Reading a protein interface one substitution at a time

The target is a carboxypeptidase regulatory-like domain-containing protein from Planctomycetia, and the sequence used here may be only one domain of it. The binder is a minibinder of 73 residues. Nothing described here has been made or tested in a laboratory: the structures and the effects on binding are all computed.

Target sequence: MQHKVRFGAAVLLGTVCAALTSCGYGVREQRLPETGATLEGTVSYGGETVPLALIIVAGSNASATGNIDDSTGRFSIQNVPLGEVKIGINIDAAKGELQGKLMSGYYQGPDAKKKGIVAPPKVVNVPKKYADPNTSGLTTTISAGSNTFDIKIPK

Starting binder: SKRLRKTKKIFDKILRELKRPIKKMSKPMKEFLKYMIKGMIYHLHKEKAQAQKERREMISIKIKFLSKLLDLM

Modelled complex:
């Protein structure tokens, strides 16, 4: 029946990754109500503009995410939770998306050309403590309508 | 919740058992897996934004597991 159980890194990691991806798609459920609130801004680290990051806006029971726009250097996140939120700046996740764009030829394609984008964004490595909203120490308060928060991370 | 705690235990065991195999892994294989893991973390954050309650907590456990796995590489 079972011939042997191998604890091989490549096979096991491939299986774990596939299983985690599959388990992320469940039975269709009602979406969370939209807040209509937006959050826009920039990210800097030690005065240096951060051009590549996944921005995570976490409330008590909801969150929203957005990327920094390749063409503007700004993030614009829709339907952010109202009230006090914690912010995460995840460089590793953004690097994963960037790698996909590099492999697909995005930067040599028509969409990048239309935006005048000639090169991939620079990677500014914000410390990993800022990736988790709960450990970042970055907070703001979201009102209905438009909100702005320029995130300045010290060195 | 018992299911969340069982999942955490399983993930911790997997992380401990993967330390030595990862250390022996070739550089090209490590780079490929890093790319895959970073992409999964990205997708899980997008999914978490749409999730509530226990599903939201389970996604958080998966993100933490993948982040720790990435640290081993």
């Amino acid at each position: 029946m079972q011939h042997k159980v191998r604890f091989g890194a490549a096979v096991l990691l491939g299986t774990v990754c596939a299983a985690l991806t599959s388990c992320g798609y469940g039975v269709r459920e009602q979406r969370l109500p939209e807040t209509g609130a937006t959050l826009e801004g920039t990210v800097s680290y030690g005065g240096e503009t951060v051009p590549l990051a996944l921005i995570i806006v976490a409330g008590s029971n909801a969150s929203a995410t957005g990327n920094i726009d390749d063409s503007t250097g700004r993030f614009s996140i829709q339907n952010v939770p109202l009230g006090e939120v914690k912010i995460g700046i995840n460089i590793d996740a953004a690097k994963g998306e960037l790698q996909g764009k590099l492999m697909s030829g995005y930067y040599q394609g028509p969409d990048a050309k239309k935006k005048g984008i000639v090169a991939p964004p620079k990677v500014v490595n914000v410390p990993k403590k800022y990736a988790d909203p709960n450990t970042s120490g970055l907070t703001t308060t979201i009102s209905a309508g438009s909100n702005t928060f320029d995130i300045k991370i010290p060195k | 919740s018992k299911r969340l705690r069982k999942t955490k235990k399983i993930f911790d065991k997997i992380l401990r058992e993967l330390k030595r195999p990862i250390k022996k892994m070739s550089k090209p294989m490590k780079e490929f897996l890093k790319y895959m893991i970073k992409g999964m973390i990205y997708h899980l954050h997008k999914e978490k934004a749409q999730a509530q309650k226990e599903r939201r907590e389970m996604i958080s456990i998966k993100i933490k597991f993948l982040s720790k796995l990435l640290d081993l590489m």

The site on the target has two characters. One part is greasy, a helix that offers Leu12, Leu13, Val16 and Leu20, with Phe7 in the loop just before it. The other part is polar and charged. A second helix carries Asp92, Lys95, Glu97 and Gln99, nearby strands present Ser63, Thr65 and Asn67, and Glu29 and Lys128 lie at other points of the site.

In the starting model, the binder meets this surface with three helices. Leu18 and Pro21 come from its first helix. Its second helix supplies Leu33, Tyr35, Lys38, Tyr42, His45 and Lys46, and its third supplies Arg55, Arg56, Lys62, Phe65, Leu66 and Asp71. Every substitution below is in the binder. Each candidate is built on the working design, meaning the best one so far, and replaces it only if it is predicted to bind better. It is worth pausing after each substitution to guess the result.

The first candidate combines A51L and L70R. Ala51 sits in the loop between the second and third helices and makes slight contact with the target's Leu32. Leu70, near the end of the third helix, grazes the target's Asp92. With the working design as the baseline, the pair is predicted to lower affinity for the target, so the starting binder stays in place. The model gives no reliable placement for either new side chain. An arginine near Asp92 might look attractive on charge alone, so the contacts do not explain this result.

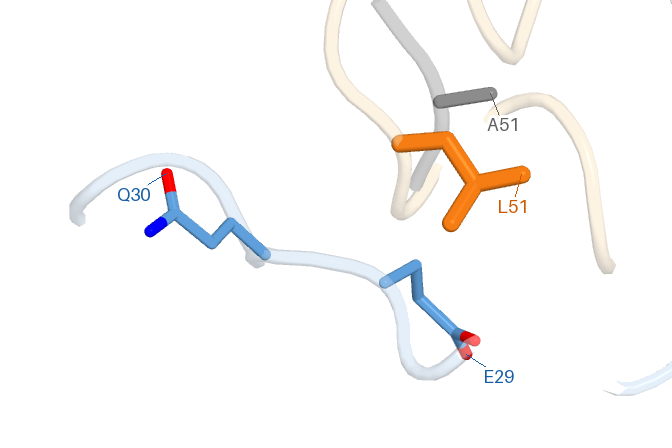
Close-up of A51L, with the old side chain in gray, the new one in orange and the target's Glu29 and Gln30 in blue. Each close-up shows one of several predicted models, with close polar atoms joined by dashes; the text goes by what most predictions agree on, which may be fewer bonds.

The next candidate carries K48A and Q52L. Lys48, on the second helix, only brushes the target's Ser63, while Gln52, in the following loop, lies against the target's Leu32. Regarding the target, this variant is predicted to be a worse binder than the working design, which is kept. The new contacts cannot be read with confidence. Leucine against leucine seems reasonable chemistry, and because the two changes came together, neither can be blamed.

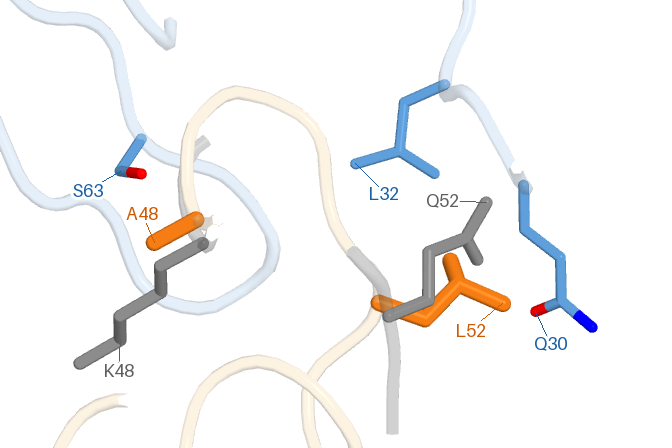
Close-up of K48A and Q52L, with the target's Gln30, Leu32 and Ser63.

Q52N now tests the same loop position alone. Asparagine keeps the amide of Gln52 but is one carbon shorter, and the contact at stake is again the one with the target's Leu32. Q52N is predicted to weaken binding to the target by a large margin, and the working design is unchanged. No dependable position emerges for the asparagine. The shorter side chain may reach Leu32 less well, though that alone hardly accounts for so large a drop.

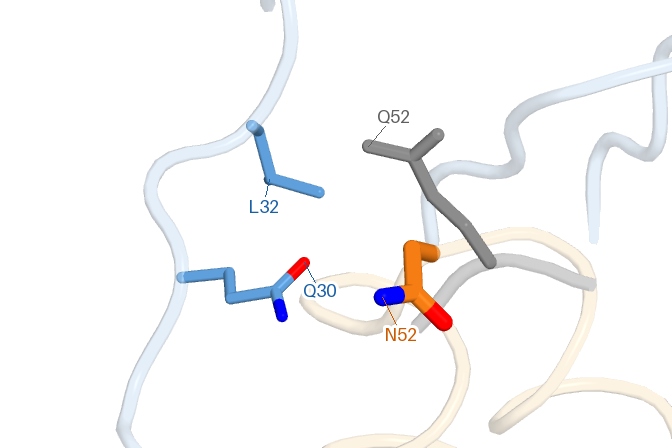
Close-up of Q52N, with the target's Gln30 and Leu32.

Next come E17Y and K46H. Glu17, on the first helix, has no lasting contact with the target. Lys46, on the second helix, forms a hydrogen bond with the target's Thr65. The interaction made by this double variant is predicted to lose strength against the working design, which carries on as before. The modelled pose is too uncertain to show what the tyrosine or the histidine does, and the pair does not reveal which change matters.

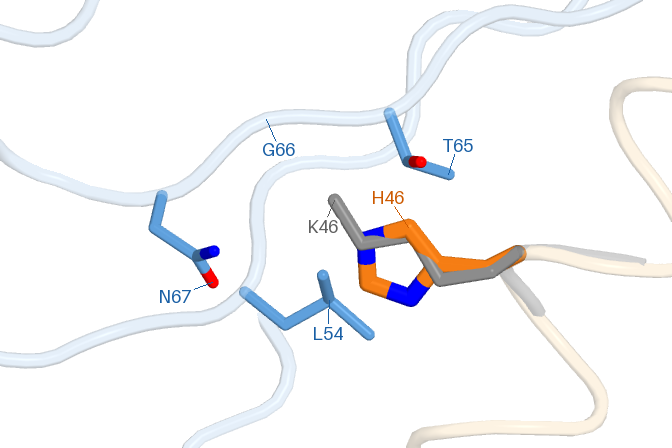
Close-up of K46H, with the target's Leu54, Thr65, Gly66 and Asn67.

K46M returns to Lys46 by itself, with the same hydrogen bond to the target's Thr65 in play. Methionine is similar in length but has no charge. The prediction is a binder likely looser than the working design, so Lys46 remains. The new side chain is not confidently placed. A likely reason is that methionine's side chain is nonpolar and cannot replace the lysine's hydrogen bond.

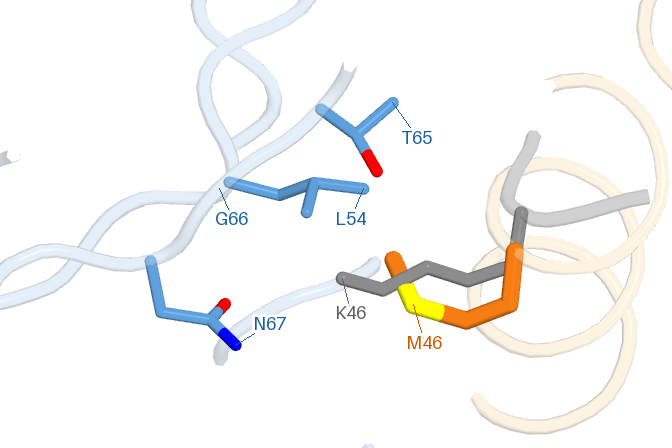
Close-up of K46M, with the target's Leu54, Thr65, Gly66 and Asn67.

K62P moves to the third helix, where Lys62 lies against the target's Leu20. By prediction, K62P makes the binder bind the target worse, and the substitution is not carried forward. Where the proline would rest is unclear from the model. Proline fits poorly inside a helix, so the damage may come from the binder's own backbone as much as from the lost contact.

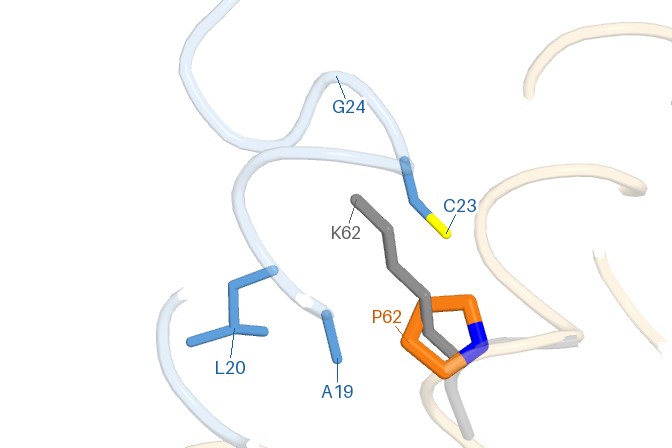
Close-up of K62P, with the target's Ala19, Leu20, Cys23 and Gly24.

I41Q changes a greasy residue on the second helix. Ile41 has only light contact with the target's Asn90 and Ala93. With the working design as the baseline, I41Q is predicted to lower affinity for the target sharply, and Ile41 is retained. The glutamine has no trustworthy position in the model. Swapping a nonpolar side chain for a polar amide probably costs something here, but such slight contacts do not explain the full size of the loss.

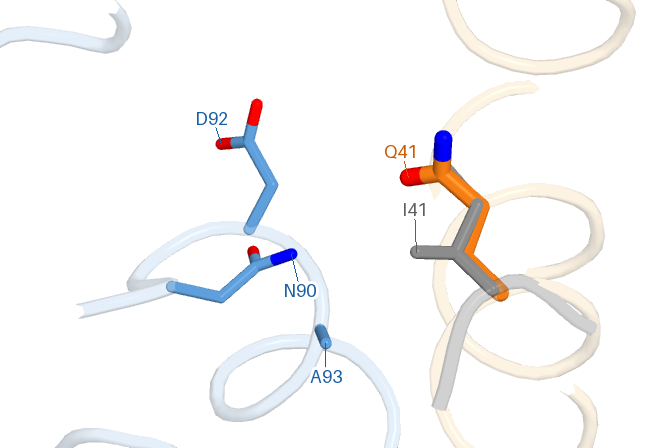
Close-up of I41Q, with the target's Asn90, Asp92 and Ala93.

The following candidate puts proline at two helical positions, K46P and K62P. The old residues are now familiar: Lys46 hydrogen-bonds to the target's Thr65, and Lys62 packs against the target's Leu20. Regarding the target, the double variant is predicted to be a far worse binder than the working design, which stands. Neither proline can be located with any certainty. Two prolines within helices would be expected to disturb the binder's fold, which fits the result.

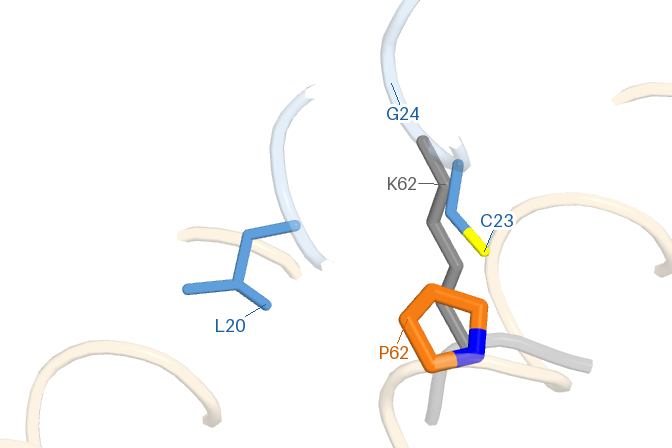
Close-up of K62P from the double variant, with the target's Leu20, Cys23 and Gly24.

L66R places a long, charged side chain on the third helix, where Leu66 rests against the target's Leu20. L66R is predicted to weaken binding to the target severely, so the leucine is kept. The arginine's contacts are not resolved. The probable cause is the exchange of a greasy contact for a positive charge beside a greasy residue.

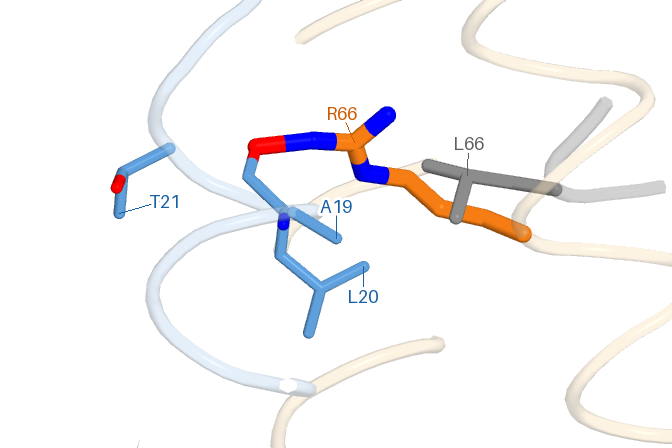
Close-up of L66R, with the target's Ala19, Leu20 and Thr21.

K38R and K62N are introduced together. Lys38, on the second helix, packs on the target's Asp92 but also sits close to Lys95, which has the same charge. Lys62 touches the target's Leu20. The interaction made by this variant is predicted to lose a great deal of strength against the working design, and both lysines stay. The model does not settle the new contacts. Arginine keeps the positive charge near Lys95, so it offers no relief there, but the share of each substitution is unknown.

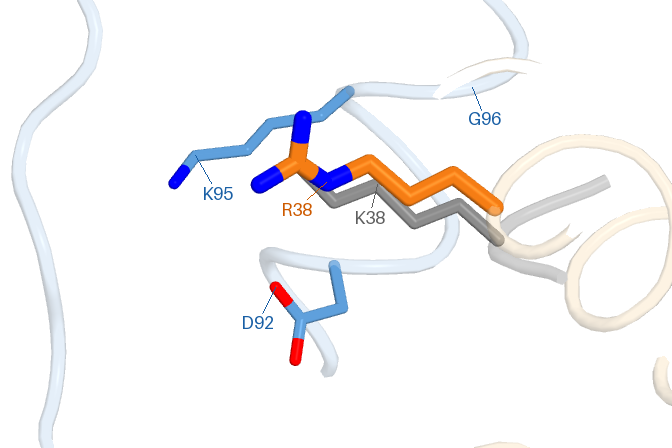
Close-up of K38R, with the target's Asp92, Lys95 and Gly96.

R56V removes a busy residue from the third helix. Arg56 packs on the target's Asn61 and Ala62, and its side chain hydrogen-bonds to the backbone of Ala62 and to Ser63. The prediction is a binder likely much looser than the working design, and Arg56 remains. No clear placement is available for the valine. Its small, nonpolar side chain cannot make those hydrogen bonds, which is the likely reason for the loss.

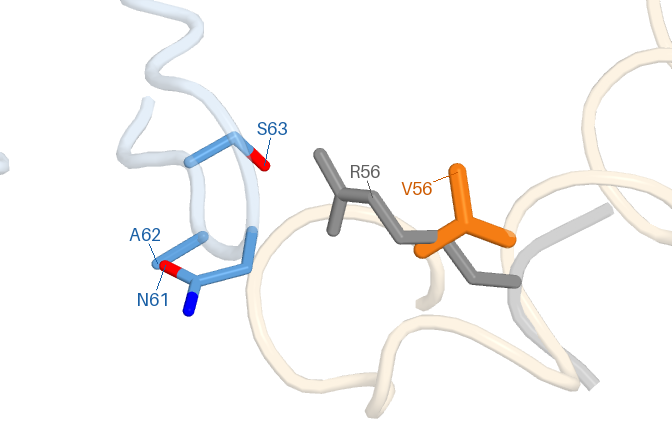
Close-up of R56V, with the target's Asn61, Ala62 and Ser63.

D71Q concerns the far end of the third helix, where Asp71 forms a salt bridge with the target's Lys128. By prediction, D71Q makes the binder bind the target much worse, and the aspartate is kept. The glutamine's position is left open by the model. Glutamine is polar but uncharged, so it probably fails because it cannot replace the salt bridge.

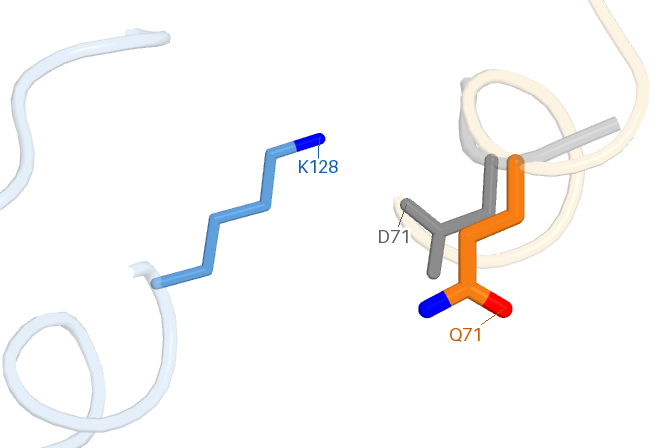
Close-up of D71Q, with the target's Lys128.

L70A and D71R alter two neighbors at once. Leu70 grazes the target's Asp92, and Asp71 holds the salt bridge with Lys128. With the working design as the baseline, this pair is predicted to lower affinity for the target, so it is set aside. Here the pose is clear enough to read: neither new residue keeps a lasting contact. Elsewhere, Tyr35 now packs on the target's Lys95 and Ala49 on its Ala64, yet these gains do not make up the difference. Arginine would bring a positive charge toward a positive lysine, a plausible part of the problem, though the effect of L70A is not separated from it.

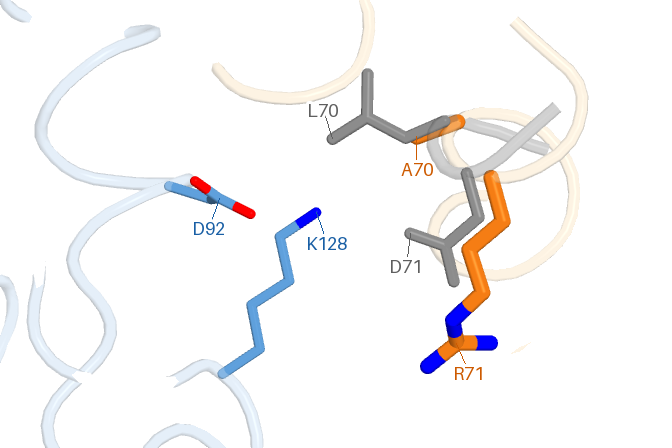
Close-up of L70A and D71R, with the target's Asp92 and Lys128.

Y42F is a small edit that removes a single hydroxyl group. Tyr42, on the second helix, packs on the target's Leu54, Asn67, Ala93 and Glu97 and hydrogen-bonds to Asn67 and Glu97. Regarding the target, the Y42F variant is predicted to be a far worse binder than the working design, which keeps its tyrosine. The phenylalanine is not placed confidently. It retains the aromatic ring, so the lost hydrogen bonding is the likely cause.

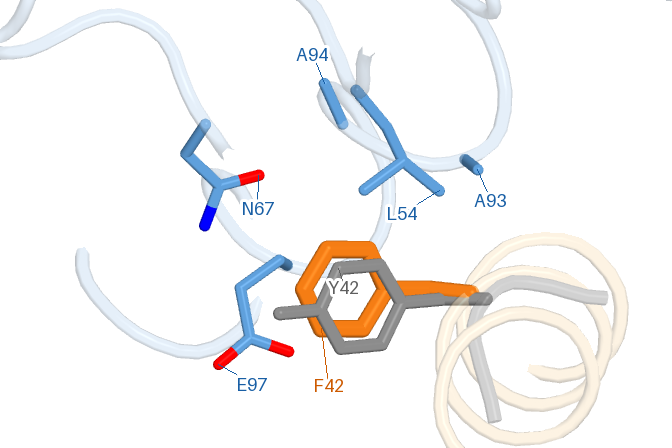
Close-up of Y42F, with the target's Leu54, Asn67, Ala93, Ala94 and Glu97.

K38G strips the side chain from position 38 entirely. Lys38 packs on the target's Asp92 while sitting near the like charge of Lys95, and glycine is an unusual choice in a helix. K38G is predicted to strengthen binding to the target by a large margin, and it becomes part of the new working design. Gly38 itself makes only slight contact with the target's Asp92, Ala93 and Gly96. Around it, Met29 now packs on the target's Val5 and Ile41 on its Ala93. Relief from the repulsion with Lys95 is a likely contributor.

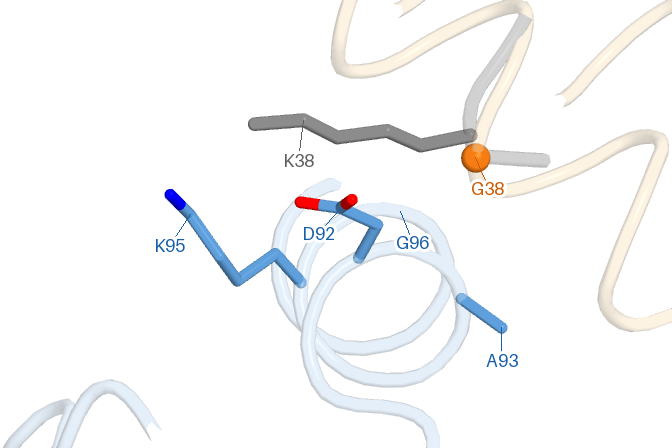
Close-up of K38G, with the target's Asp92, Ala93, Lys95 and Gly96.

G39L and L70F are tried on this new background. Gly39, next to the new glycine, just meets the target's Gly96. Leu70 now packs properly on the target's Asp92. The interaction made by this double variant is predicted to lose much of its strength against the working design, so neither substitution is kept. The new side chains have no settled positions. Both are larger than the ones they replace, and crowding is a possible reason, but the pair cannot be divided.

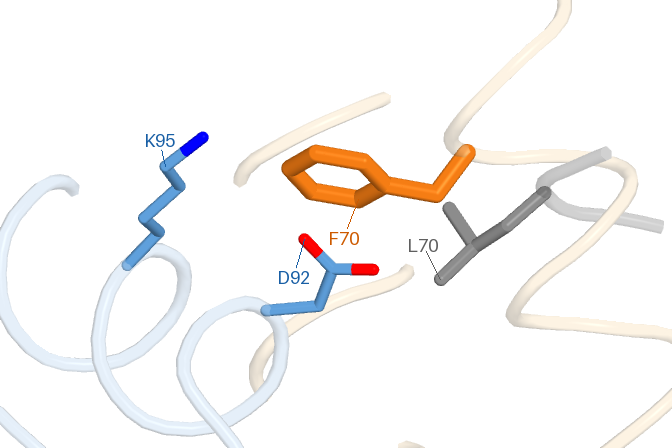
Close-up of L70F, with the target's Asp92 and Lys95.

A49T and L70K follow. Ala49, late in the second helix, makes light contact with the target's Leu32, Ser63 and Ala64, and Leu70 packs on Asp92. The prediction is a binder likely far looser than the working design, which is unchanged. The model cannot say where the threonine or the lysine goes. A lysine near Asp92 has the opposite charge, so simple electrostatics does not account for the result, and the two effects remain tangled.

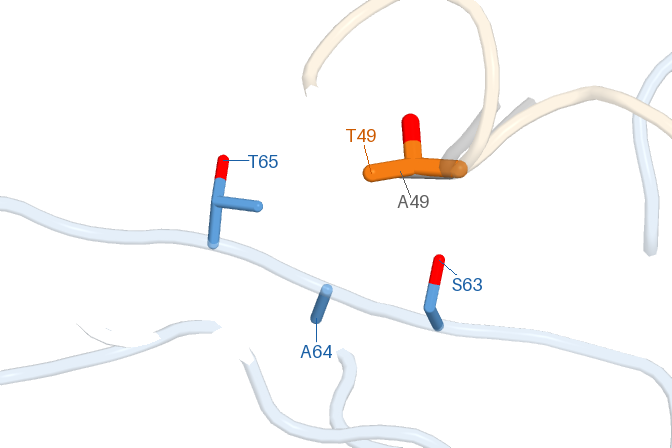
Close-up of A49T, with the target's Ser63, Ala64 and Thr65.

Y35L and R55Q are made together. Tyr35, on the second helix, packs on the target's Lys95 and Gln99. Arg55, at the start of the third helix, had a salt bridge with Glu29 in the starting model, but in the present working design it merely grazes Val27. By prediction, the pair makes the binder bind the target better, and both substitutions are carried forward. Leu35 packs on the same two residues as the tyrosine did, while Gln55 has no lasting contact. Arg56 now hydrogen-bonds to the backbone of the target's Asn61 instead of to Ser63, and Phe65 gains contact with Leu20. Met29 loses Val5, and Gln52 loses Leu32. These mixed changes do not show which substitution helps.

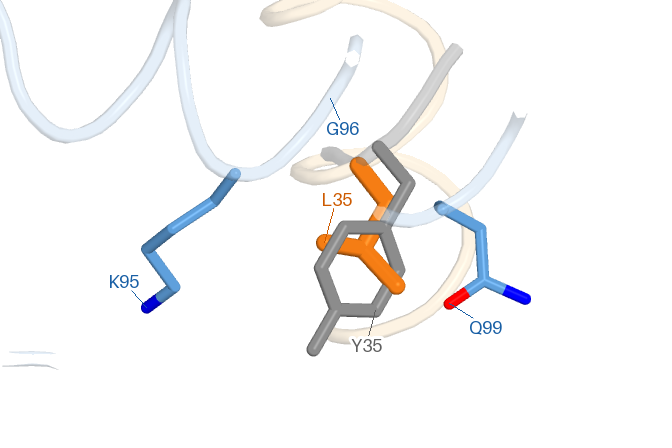
Close-up of Y35L, with the target's Lys95, Gly96 and Gln99.

Q52L comes back, this time alone and on the improved background, where Gln52 packs on the target's Gln30. With the working design as the baseline, Q52L is predicted to keep affinity for the target about level, so the glutamine is left in place. Leu52 packs on the same Gln30, which fits the lack of change.

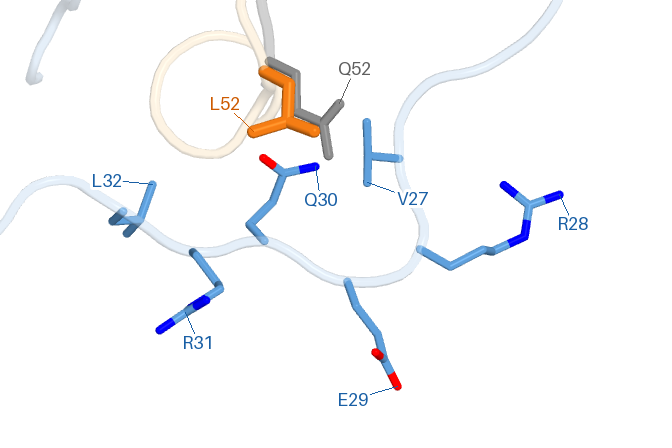
Close-up of Q52L, with the target's Val27, Arg28, Glu29, Gln30, Arg31 and Leu32.

The best design overall is therefore the one carrying K38G, Y35L and R55Q, predicted to bind far better than the starting binder.

Final binder: SKRLRKTKKIFDKILRELKRPIKKMSKPMKEFLKLMIGGMIYHLHKEKAQAQKEQREMISIKIKFLSKLLDLM

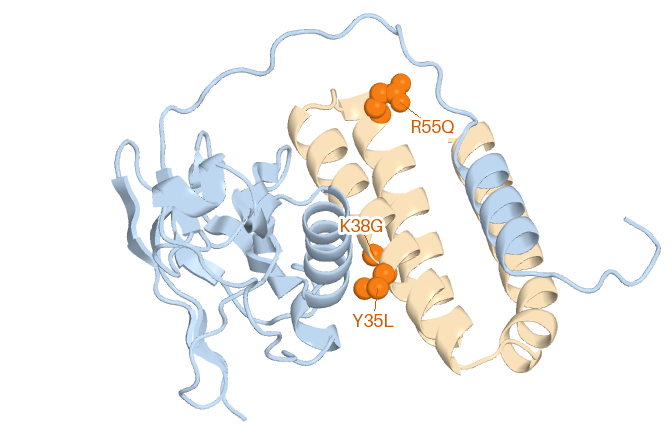
The whole final complex, with the target in pale blue, the binder in pale orange and the side chains that differ from the start shown as orange spheres.

What does this target want from a binder? Against its greasy helix, the predictions favor nonpolar side chains. In the final model, Leu33 packs on the target's Ala9, Leu12 and Leu13, and Phe65 and Leu66 pack on Leu20. Position 66 is the one tested directly, and a charge there is predicted to be very costly. Ile41 also appears best left nonpolar.

Against the polar part, the predictions favor specific partners. Position 42 wants a tyrosine, with its hydroxyl as well as its ring. Position 56 wants an arginine that can hydrogen-bond around the target's Asn61 to Ser63, and position 46 a lysine that reaches Thr65. Position 71 wants an aspartate facing Lys128, since both a neutral and a positive replacement are predicted to do worse, the latter alongside a second change.

Near the target's Lys95, the clearest gain comes from taking a positive charge away. Glycine is favored at position 38, and leucine at position 35 is compatible with better binding, though its effect was never separated from that of R55Q. Position 62 is best left as lysine, and proline is best avoided there. Leu70 is also the safer choice, although every replacement for it was tried with a partner. Position 52 depends on its surroundings: asparagine is predicted to be poor in the starting design, while leucine matches glutamine in the final one.